A tryptophan was the most distinctive residue of this site, its broad indole ring offering a flat surface for a binder to lie against. It belonged to the target, a helix-turn-helix domain-containing protein from Morganellaceae, of which the sequence here may be just one domain. The binder was a 92-residue minibinder. All structures and binding effects were computed, not measured, and they could be mistaken.

Target sequence: MRSENEINCTQDLNKKLGLFLRENRLKVNLTGKELGRLMHVSQQQVSRYEAGVTNLTISQLNQYLMVLGISWQDLVRNVIEEDNWEFIFNRHLP

Starting binder: SIDAKVEELLEKAKNGTLSAADIQALRKMVEAFLKAAGTPSAKRYEKKLDKMFNMLEKMQADPSTSNVTLYALVVVIQYIIEKAEAKLAAEQ

Predicted starting complex, target first:
Amino acid sequence: MRSENEINCTQDLNKKLGLFLRENRLKVNLTGKELGRLMHVSQQQVSRYEAGVTNLTISQLNQYLMVLGISWQDLVRNVIEEDNWEFIFNRHLP
Amino acid sequence: SIDAKVEELLEKAKNGTLSAADIQALRKMVEAFLKAAGTPSAKRYEKKLDKMFNMLEKMQADPSTSNVTLYALVVVIQYIIEKAEAKLAAEQ
């Protein structure tokens, strides 16, 4: 039960992030294939990012935001909740 | 002002010139602001911001940390400061 709750919290954050990115991609009328070309990843990898089943690195996330023309401030205000920000940054810490 | 200092750190992180001294200067300003308020809410934000500043200081000291990582961390700190300011203003 504790393990399931931790998995659900992580999946919820990843899903929120993926949904936010997908919604913003659709606003600028880009297909997943077109975005993948701009990010130098496959359409399938774009789909995985937007479904929240694969973690984006900070560099990949920044590239996503640059292509979509949205700011880190917009991301933070819409996606990151009080105590879950660290999951995004822990990829760079030992 | 705190807002002006945050904007300075954001620009320096973007340009690759963010220093430990810059981070400590902002940290001291925020600590003074929250300590002056002295409320239970202010103490909760002190704890949240201590964690974030500790992470920012650690990452700034690590030469492998990218400029964009430092920038993103300062954006999160900015957001938490904004929430703290709004909460404390509503409590007046």

That tryptophan was the target's Trp72. Helix 4 of the binder rested against it through Val68, Tyr71, Ala72 and Val75, and met the target's Phe89 through Thr69, Ala72, Leu73 and Val76. Binder Val76 also touched the target's Trp85, while binder Tyr79 lay against the target's Val76 and Arg77. From helix 3, Met55 and Met59 added more cover for Phe89. Salt bridges joined binder Lys48 to the target's Glu82, and the binder's own Glu82 to the target's Arg77.

Each candidate was made from the working design, meaning the best one so far, and compared with it.

The first candidate tried D3E, and predicted binding to the target held steady. Binder position 3 lay in helix 1, where neither aspartate nor glutamate made any lasting contact with the target. The mutation kept the negative charge and added one methylene away from the interface, so there was little for the target to sense. The starting binder remained the working design.

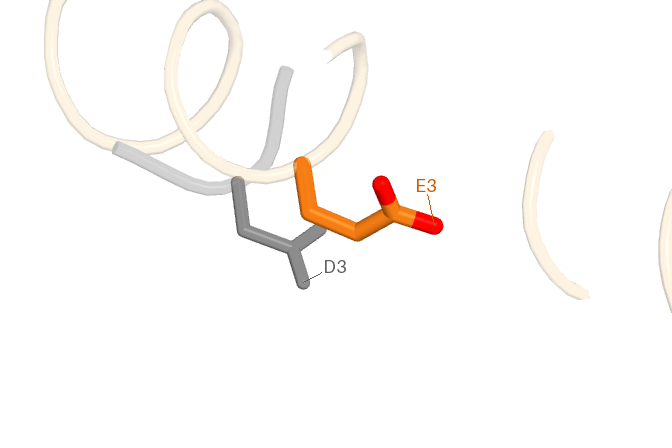
Close-up of D3E, with the old side chain gray and the new one orange; target residues, blue in these views, are too distant to appear here. Each close-up shows one of several predicted models, with close polar atoms joined by dashes; the discussion ignores those that don't recur across predictions.

The binder bearing D3E+L73A was predicted to stick to the target better than the working design. Glu3 again touched nothing, and since D3E alone had been neutral, the gain most likely came from L73A in helix 4. Alanine still contacted the target's Phe89, as leucine had. Elsewhere, binder Lys48 came to rest on the target's Trp85, and binder Ala72 lost touch with Phe89. One reading is that a methyl group was enough here, and that removing the rest of the leucine let the helix settle more comfortably against the ring. Both mutations were carried forward.

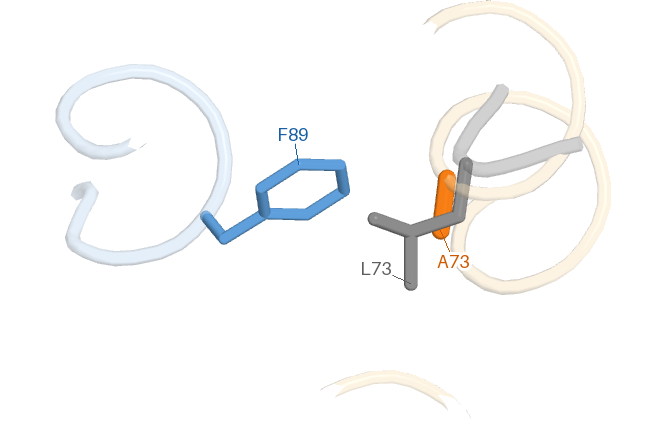
Close-up of L73A with the target's Phe89.

With A72S, the model gave as tight a binder as the working design. This helix 4 position faced the target's Trp72, and serine lay against the ring just as alanine had. The hydroxyl found no hydrogen bond across the interface, and binder Lys48 lost its contact with the target's Trp85. Serine was probably tolerated because it is scarcely larger than alanine. The mutation was not kept.

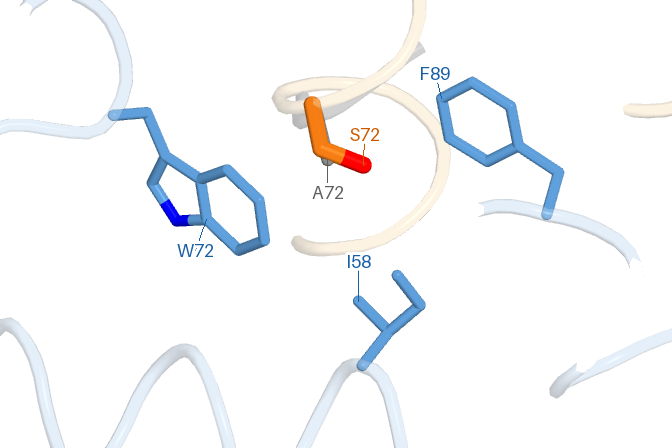
Close-up of A72S with the target's Ile58, Trp72 and Phe89.

The mutation V76I left the modelled complex about as stable as before. In the working design, binder Val76 in helix 4 touched the target's Phe89. Isoleucine preserved that contact and also reached the target's Val76 and Ile88. This nonpolar patch seemed to have room for another carbon, but touching more residues brought no clear benefit, and valine stayed.

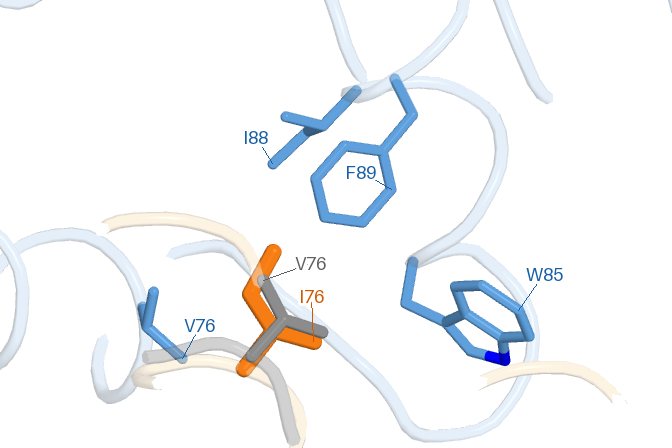
Close-up of V76I with the target's Val76, Trp85, Ile88 and Phe89.

Next came K48R+Q78H, and binding held steady, according to the model. In helix 3, Arg48 retained the salt bridge to the target's Glu82 and lay along that residue, but gave up the lysine's contact with Trp85. In helix 4, Gln78 had only grazed the target's Gln73, and histidine made no persistent contact. Binder Val76 also picked up the target's Val76. The charge pairing survived, although a neutral pair of mutations need not be neutral individually. Neither was adopted.

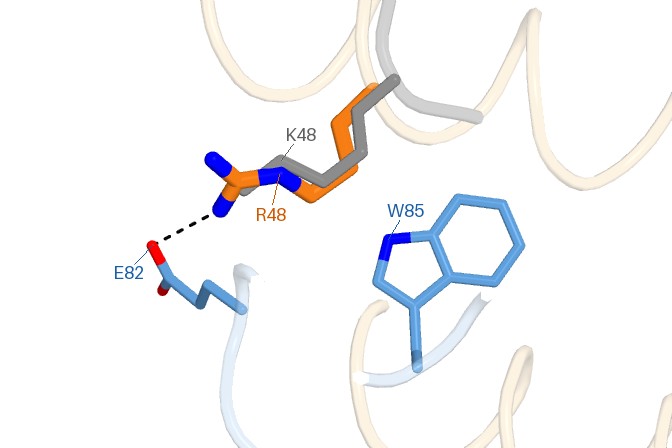
Close-up of K48R with the target's Glu82 and Trp85.

The binder bearing T69V+A73M was expected to stick to the target worse than the working design. In helix 4, Thr69 had brushed the target's Ile58 and Ala73 had sat against Phe89, but neither replacement held a steady contact. The binder shifted on the target, losing the contacts of its Lys48 with Trp85 and its Val68 with Trp72, along with a hydrogen bond from its Tyr79 to the backbone of the target's Ile80. Crowding by methionine would agree with the earlier preference for alanine over leucine, but the loss of the threonine hydroxyl could also have mattered. The pair was discarded.

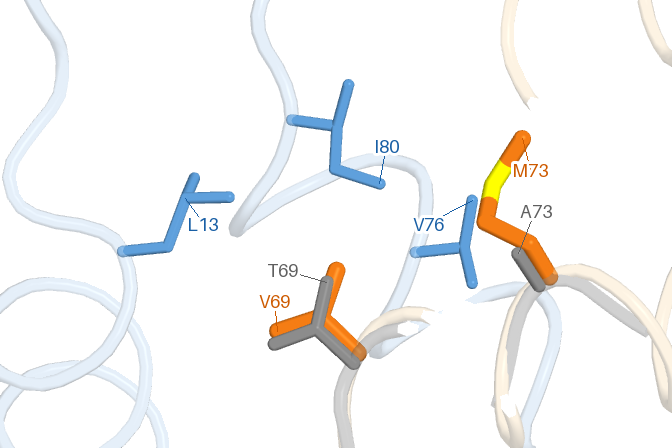
Close-up of T69V+A73M, with the old binder laid onto the new pose and the target's Leu13, Val76 and Ile80 drawn.

When K48E+A72R was evaluated, the result was a looser predicted binder than the working design. Glu48 hydrogen-bonded to the target's Trp85 but could not replace the salt bridge to its Glu82. Arg72 kept alanine's contact with the target's Trp72, added a backbone hydrogen bond with it, hydrogen-bonded to Asn62 and reached Leu93. Binder Lys83 formed salt bridges with the target's Glu81 and Glu82, and binder Tyr79 bonded to the backbone of Arg77.

Against those gains, binder Val68 and Tyr71 both came off Trp72, and Val68 left Asn62 too. The long arginine may have pushed its neighbours away, and the charge reversal may have added to the cost. Neither mutation was retained.

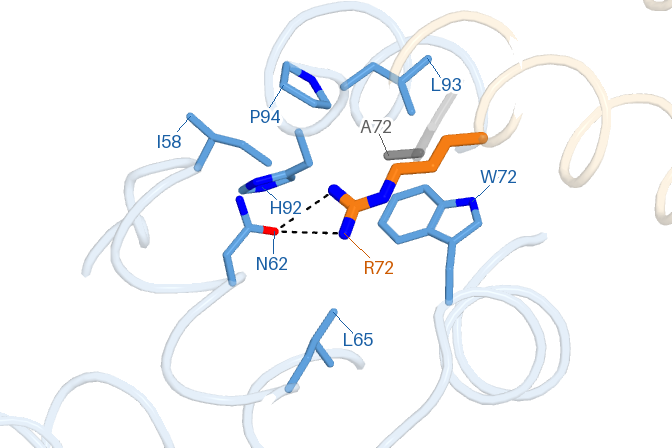
Close-up of A72R with the target's Ile58, Asn62, Leu65, Trp72, His92, Leu93 and Pro94.

The combination Y71F+A72K greatly destabilized the predicted complex. Both helix 4 positions had rested on the target's Trp72, and the candidate could not be placed reliably, so no new contacts could be read. Phenylalanine removed only a hydroxyl, whereas lysine put a long, charged chain where a methyl group had been. That made A72K the more natural suspect, especially after the candidate containing arginine, but it was not tested alone. The working design stood.

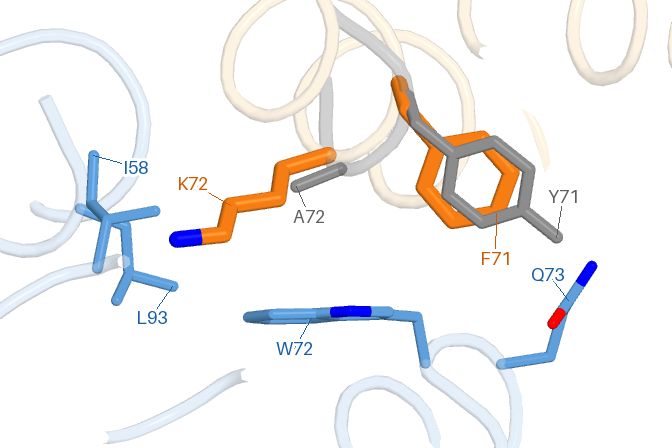
Close-up of Y71F+A72K with the target's Ile58, Trp72, Gln73 and Leu93.

On trying I80V, computed binding stayed about level. Binder Ile80, in helix 4, had touched the target's Glu82, and the shorter valine made no regular contact. A hydrocarbon side chain against a charged loop residue was presumably worth little, so losing it cost little. Isoleucine remained.

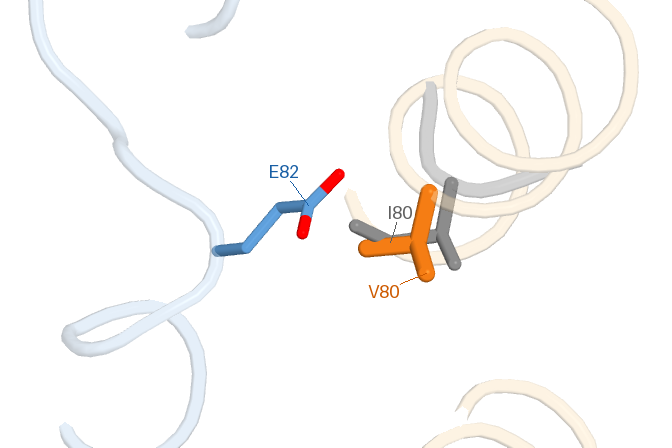
Close-up of I80V with the target's Glu82.

The binder bearing V68A+V75L was predicted to stick far worse than the working design. These helix 4 valines had flanked the target's Trp72, with Val68 also touching Ile58 and Asn62, and Val75 touching the target's Gln73 and Val76. No trustworthy binding arrangement emerged for the candidate. Shrinking one side chain may have left a gap while enlarging the other caused crowding, and either could have spoiled the fit. Both valines were kept.

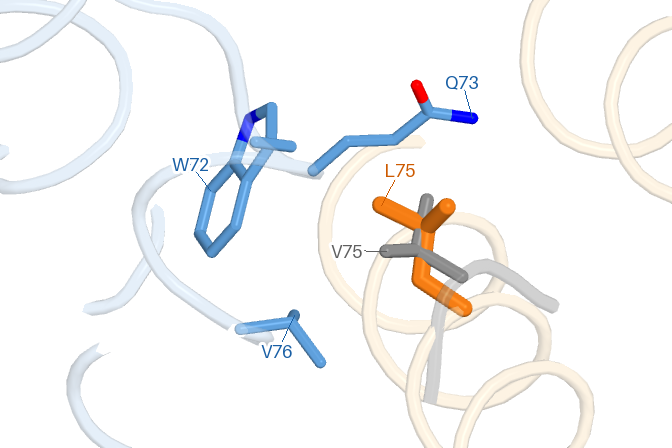
Close-up of V75L with the target's Trp72, Gln73 and Val76.

The candidate with V68M+Y79N came out, in the model, as tight a binder as the working design. Met68 still touched the target's Ile58 and Asn62, though no longer Trp72. Asn79 kept the tyrosine's contact with the target's Val76 but lost Arg77 and the hydrogen bond to the Ile80 backbone. Meanwhile, binder Lys48 moved from Trp85 toward the target's Glu82, binder Ala72 regained Phe89, and binder Val76 met the target's Val76. These adjustments may have offset the losses. The pair was not carried forward, but it suggested some latitude at both helix 4 positions.

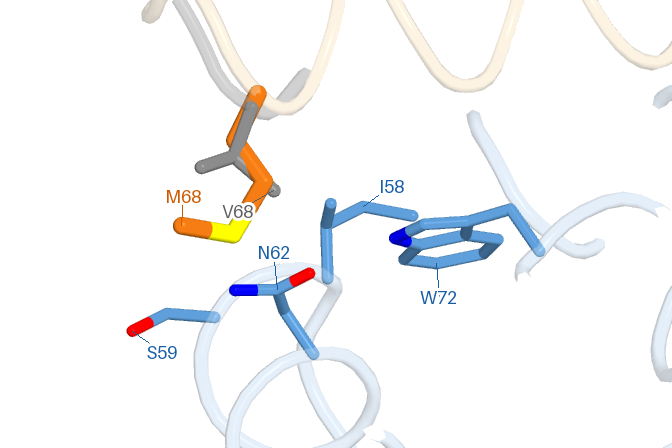
Close-up of V68M with the target's Ile58, Ser59, Asn62 and Trp72.

The outcome of M52Y+M59Y was a less stable predicted complex. In helix 3, Met52 had touched the target's Trp85 and Met59 its Phe89. The tyrosines kept those contacts and hydrogen-bonded to the target backbone, at Glu82 and Phe89 respectively, with Tyr59 also reaching Leu93 and Pro94. Binder Ala72 regained Phe89, but Lys48 lost Trp85 and Tyr79 lost its bond to the target's Ile80. The contacts alone did not explain the decline; perhaps one or both rings were too bulky to fit without strain. The methionines stayed.

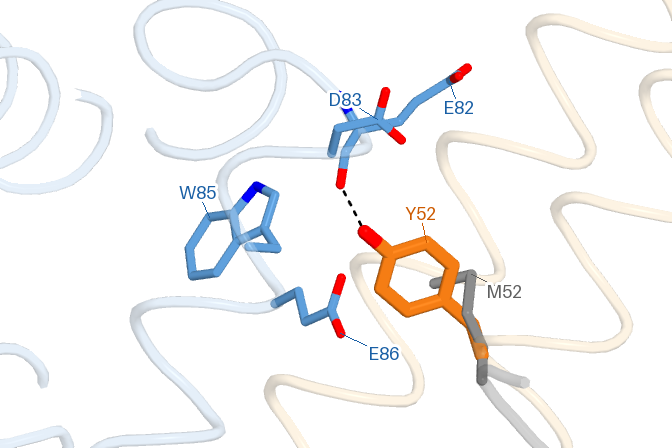
Close-up of M52Y with the target's Glu82, Asp83, Trp85 and Glu86.

With K48D, binding to the target dropped sharply, according to the model. Binder Lys48 had paired with the target's Glu82 and leaned on Trp85, and with aspartate there, no dependable pose was found. A short acidic side chain was probably repelled by the target's acidic loop of Glu81, Glu82 and Asp83. The earlier candidate containing Glu48 had fared less badly, perhaps because of glutamate's longer reach or the accompanying mutation. This reversal was rejected too.

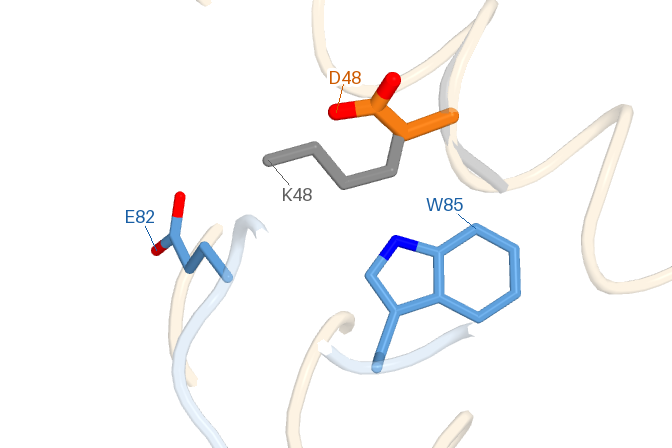
Close-up of K48D, with the variant laid onto the earlier design's pose and the target's Glu82 and Trp85 drawn.

The binder bearing K48R alone was expected to stick worse than the working design. Arginine formed salt bridges with the target's Glu82 and Asp83, and binder Ala72 regained Phe89, but the lysine's contact with Trp85 disappeared. The contacts offered no clear reason for the decline, or for the neutral result when Q78H was also present. Positive charge was apparently not the whole requirement, and the slimmer lysine may simply have fitted better. It was retained.

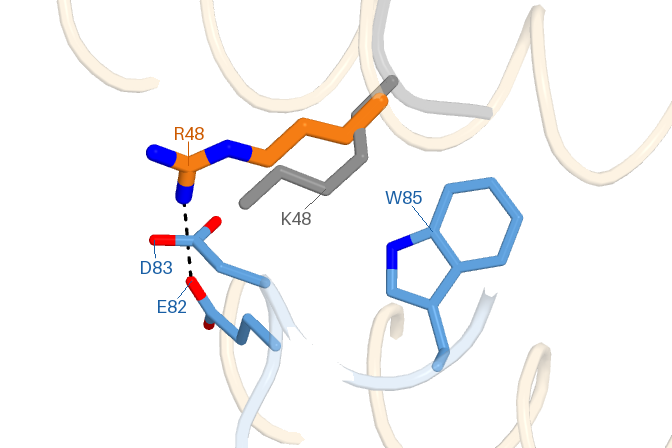
Close-up of K48R with the target's Glu82, Asp83 and Trp85.

When M52P was evaluated, it gave a tighter predicted binder than the working design. Proline contacted the target's Trp85, as methionine had. Binder Lys48 left Trp85 and gained a salt bridge with Asp83, binder Lys51 reached the target's Glu86, and binder Thr69 settled against Phe89. Evidently the Lys48 contact with Trp85 was dispensable.

Proline lacks a backbone amide hydrogen and usually disturbs a helix, but its compact ring can sit well against an aromatic face. Its small size, or a slight bend in helix 3, may have brought neighbouring residues closer to the target. M52P joined the working design.

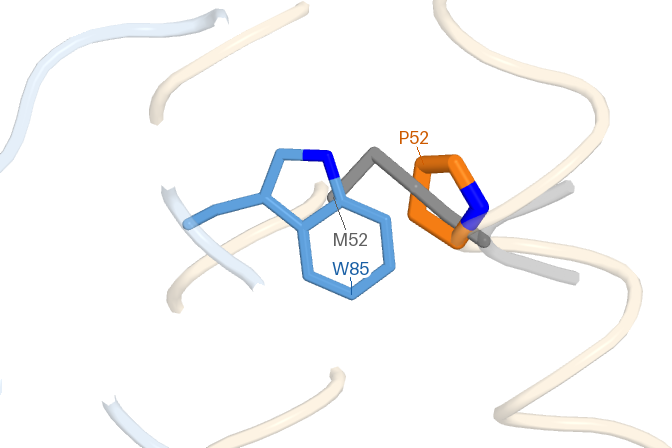
Close-up of M52P with the target's Trp85.

The mutation T69M strongly destabilized the modelled complex. Binder Thr69 in helix 4 had been lying against the target's Phe89, whereas methionine held no steady contact and the binder moved to a different pose. The longer chain may not have fitted. Since the candidate containing the similarly sized valine had also shifted, threonine's polarity might have mattered as well, though no hydrogen bond to the target was seen. Threonine was kept.

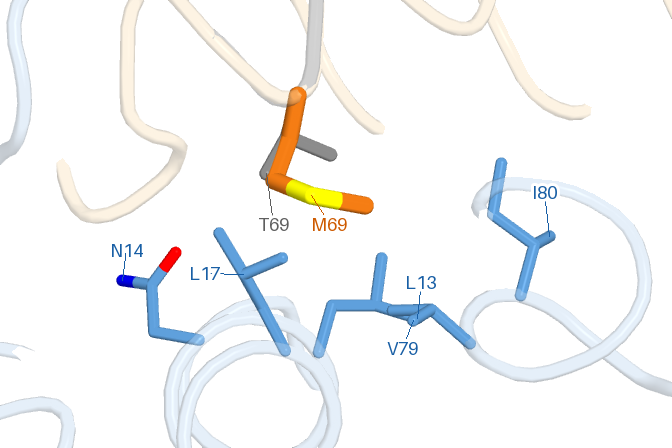
Close-up of T69M, with the old binder laid onto the new pose and the target's Leu13, Asn14, Leu17, Val79 and Ile80 drawn.

The best design overall therefore carried D3E+M52P+L73A. It was predicted to bind far better than the starting binder, and its interface was modelled with confidence.

Final binder: SIEAKVEELLEKAKNGTLSAADIQALRKMVEAFLKAAGTPSAKRYEKKLDKPFNMLEKMQADPSTSNVTLYAAVVVIQYIIEKAEAKLAAEQ

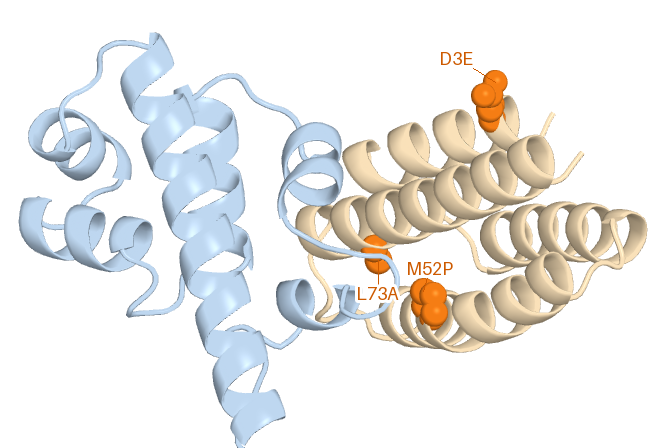
The whole final complex, with the target pale blue, the binder pale orange and the side chains that differ from the start as orange spheres.

For this target, the predictions favored a close, mostly nonpolar fit over Trp72, Trp85 and Phe89. Binder Val68, Tyr71, Ala72 and Val75 covered Trp72, with position 72 best kept as small as alanine or serine. Phe89 was suited by threonine at binder position 69, alanine at 73 and valine or isoleucine at 76, with Met55 and Met59 alongside. Against Trp85, compact proline was preferred at binder position 52.

Around that core, the predictions favored complementary charges: lysine at binder position 48 for the target's Glu82 and Asp83, accompanied in the final design by Lys51 near the target's Glu86 and binder Glu82 near its Arg77. Binder positions 3 and 80 accepted conservative changes. The things to avoid were an acid at 48, arginine there on its own, and methionine at 69. On the less certain evidence of paired mutations, so were long side chains at 72 or 73, tyrosines at 52 and 59 together, and shrinking Val68 while enlarging Val75. Both predicted improvements involved a smaller side chain facing an aromatic ring, while extra contacts from larger ones never produced a clear gain.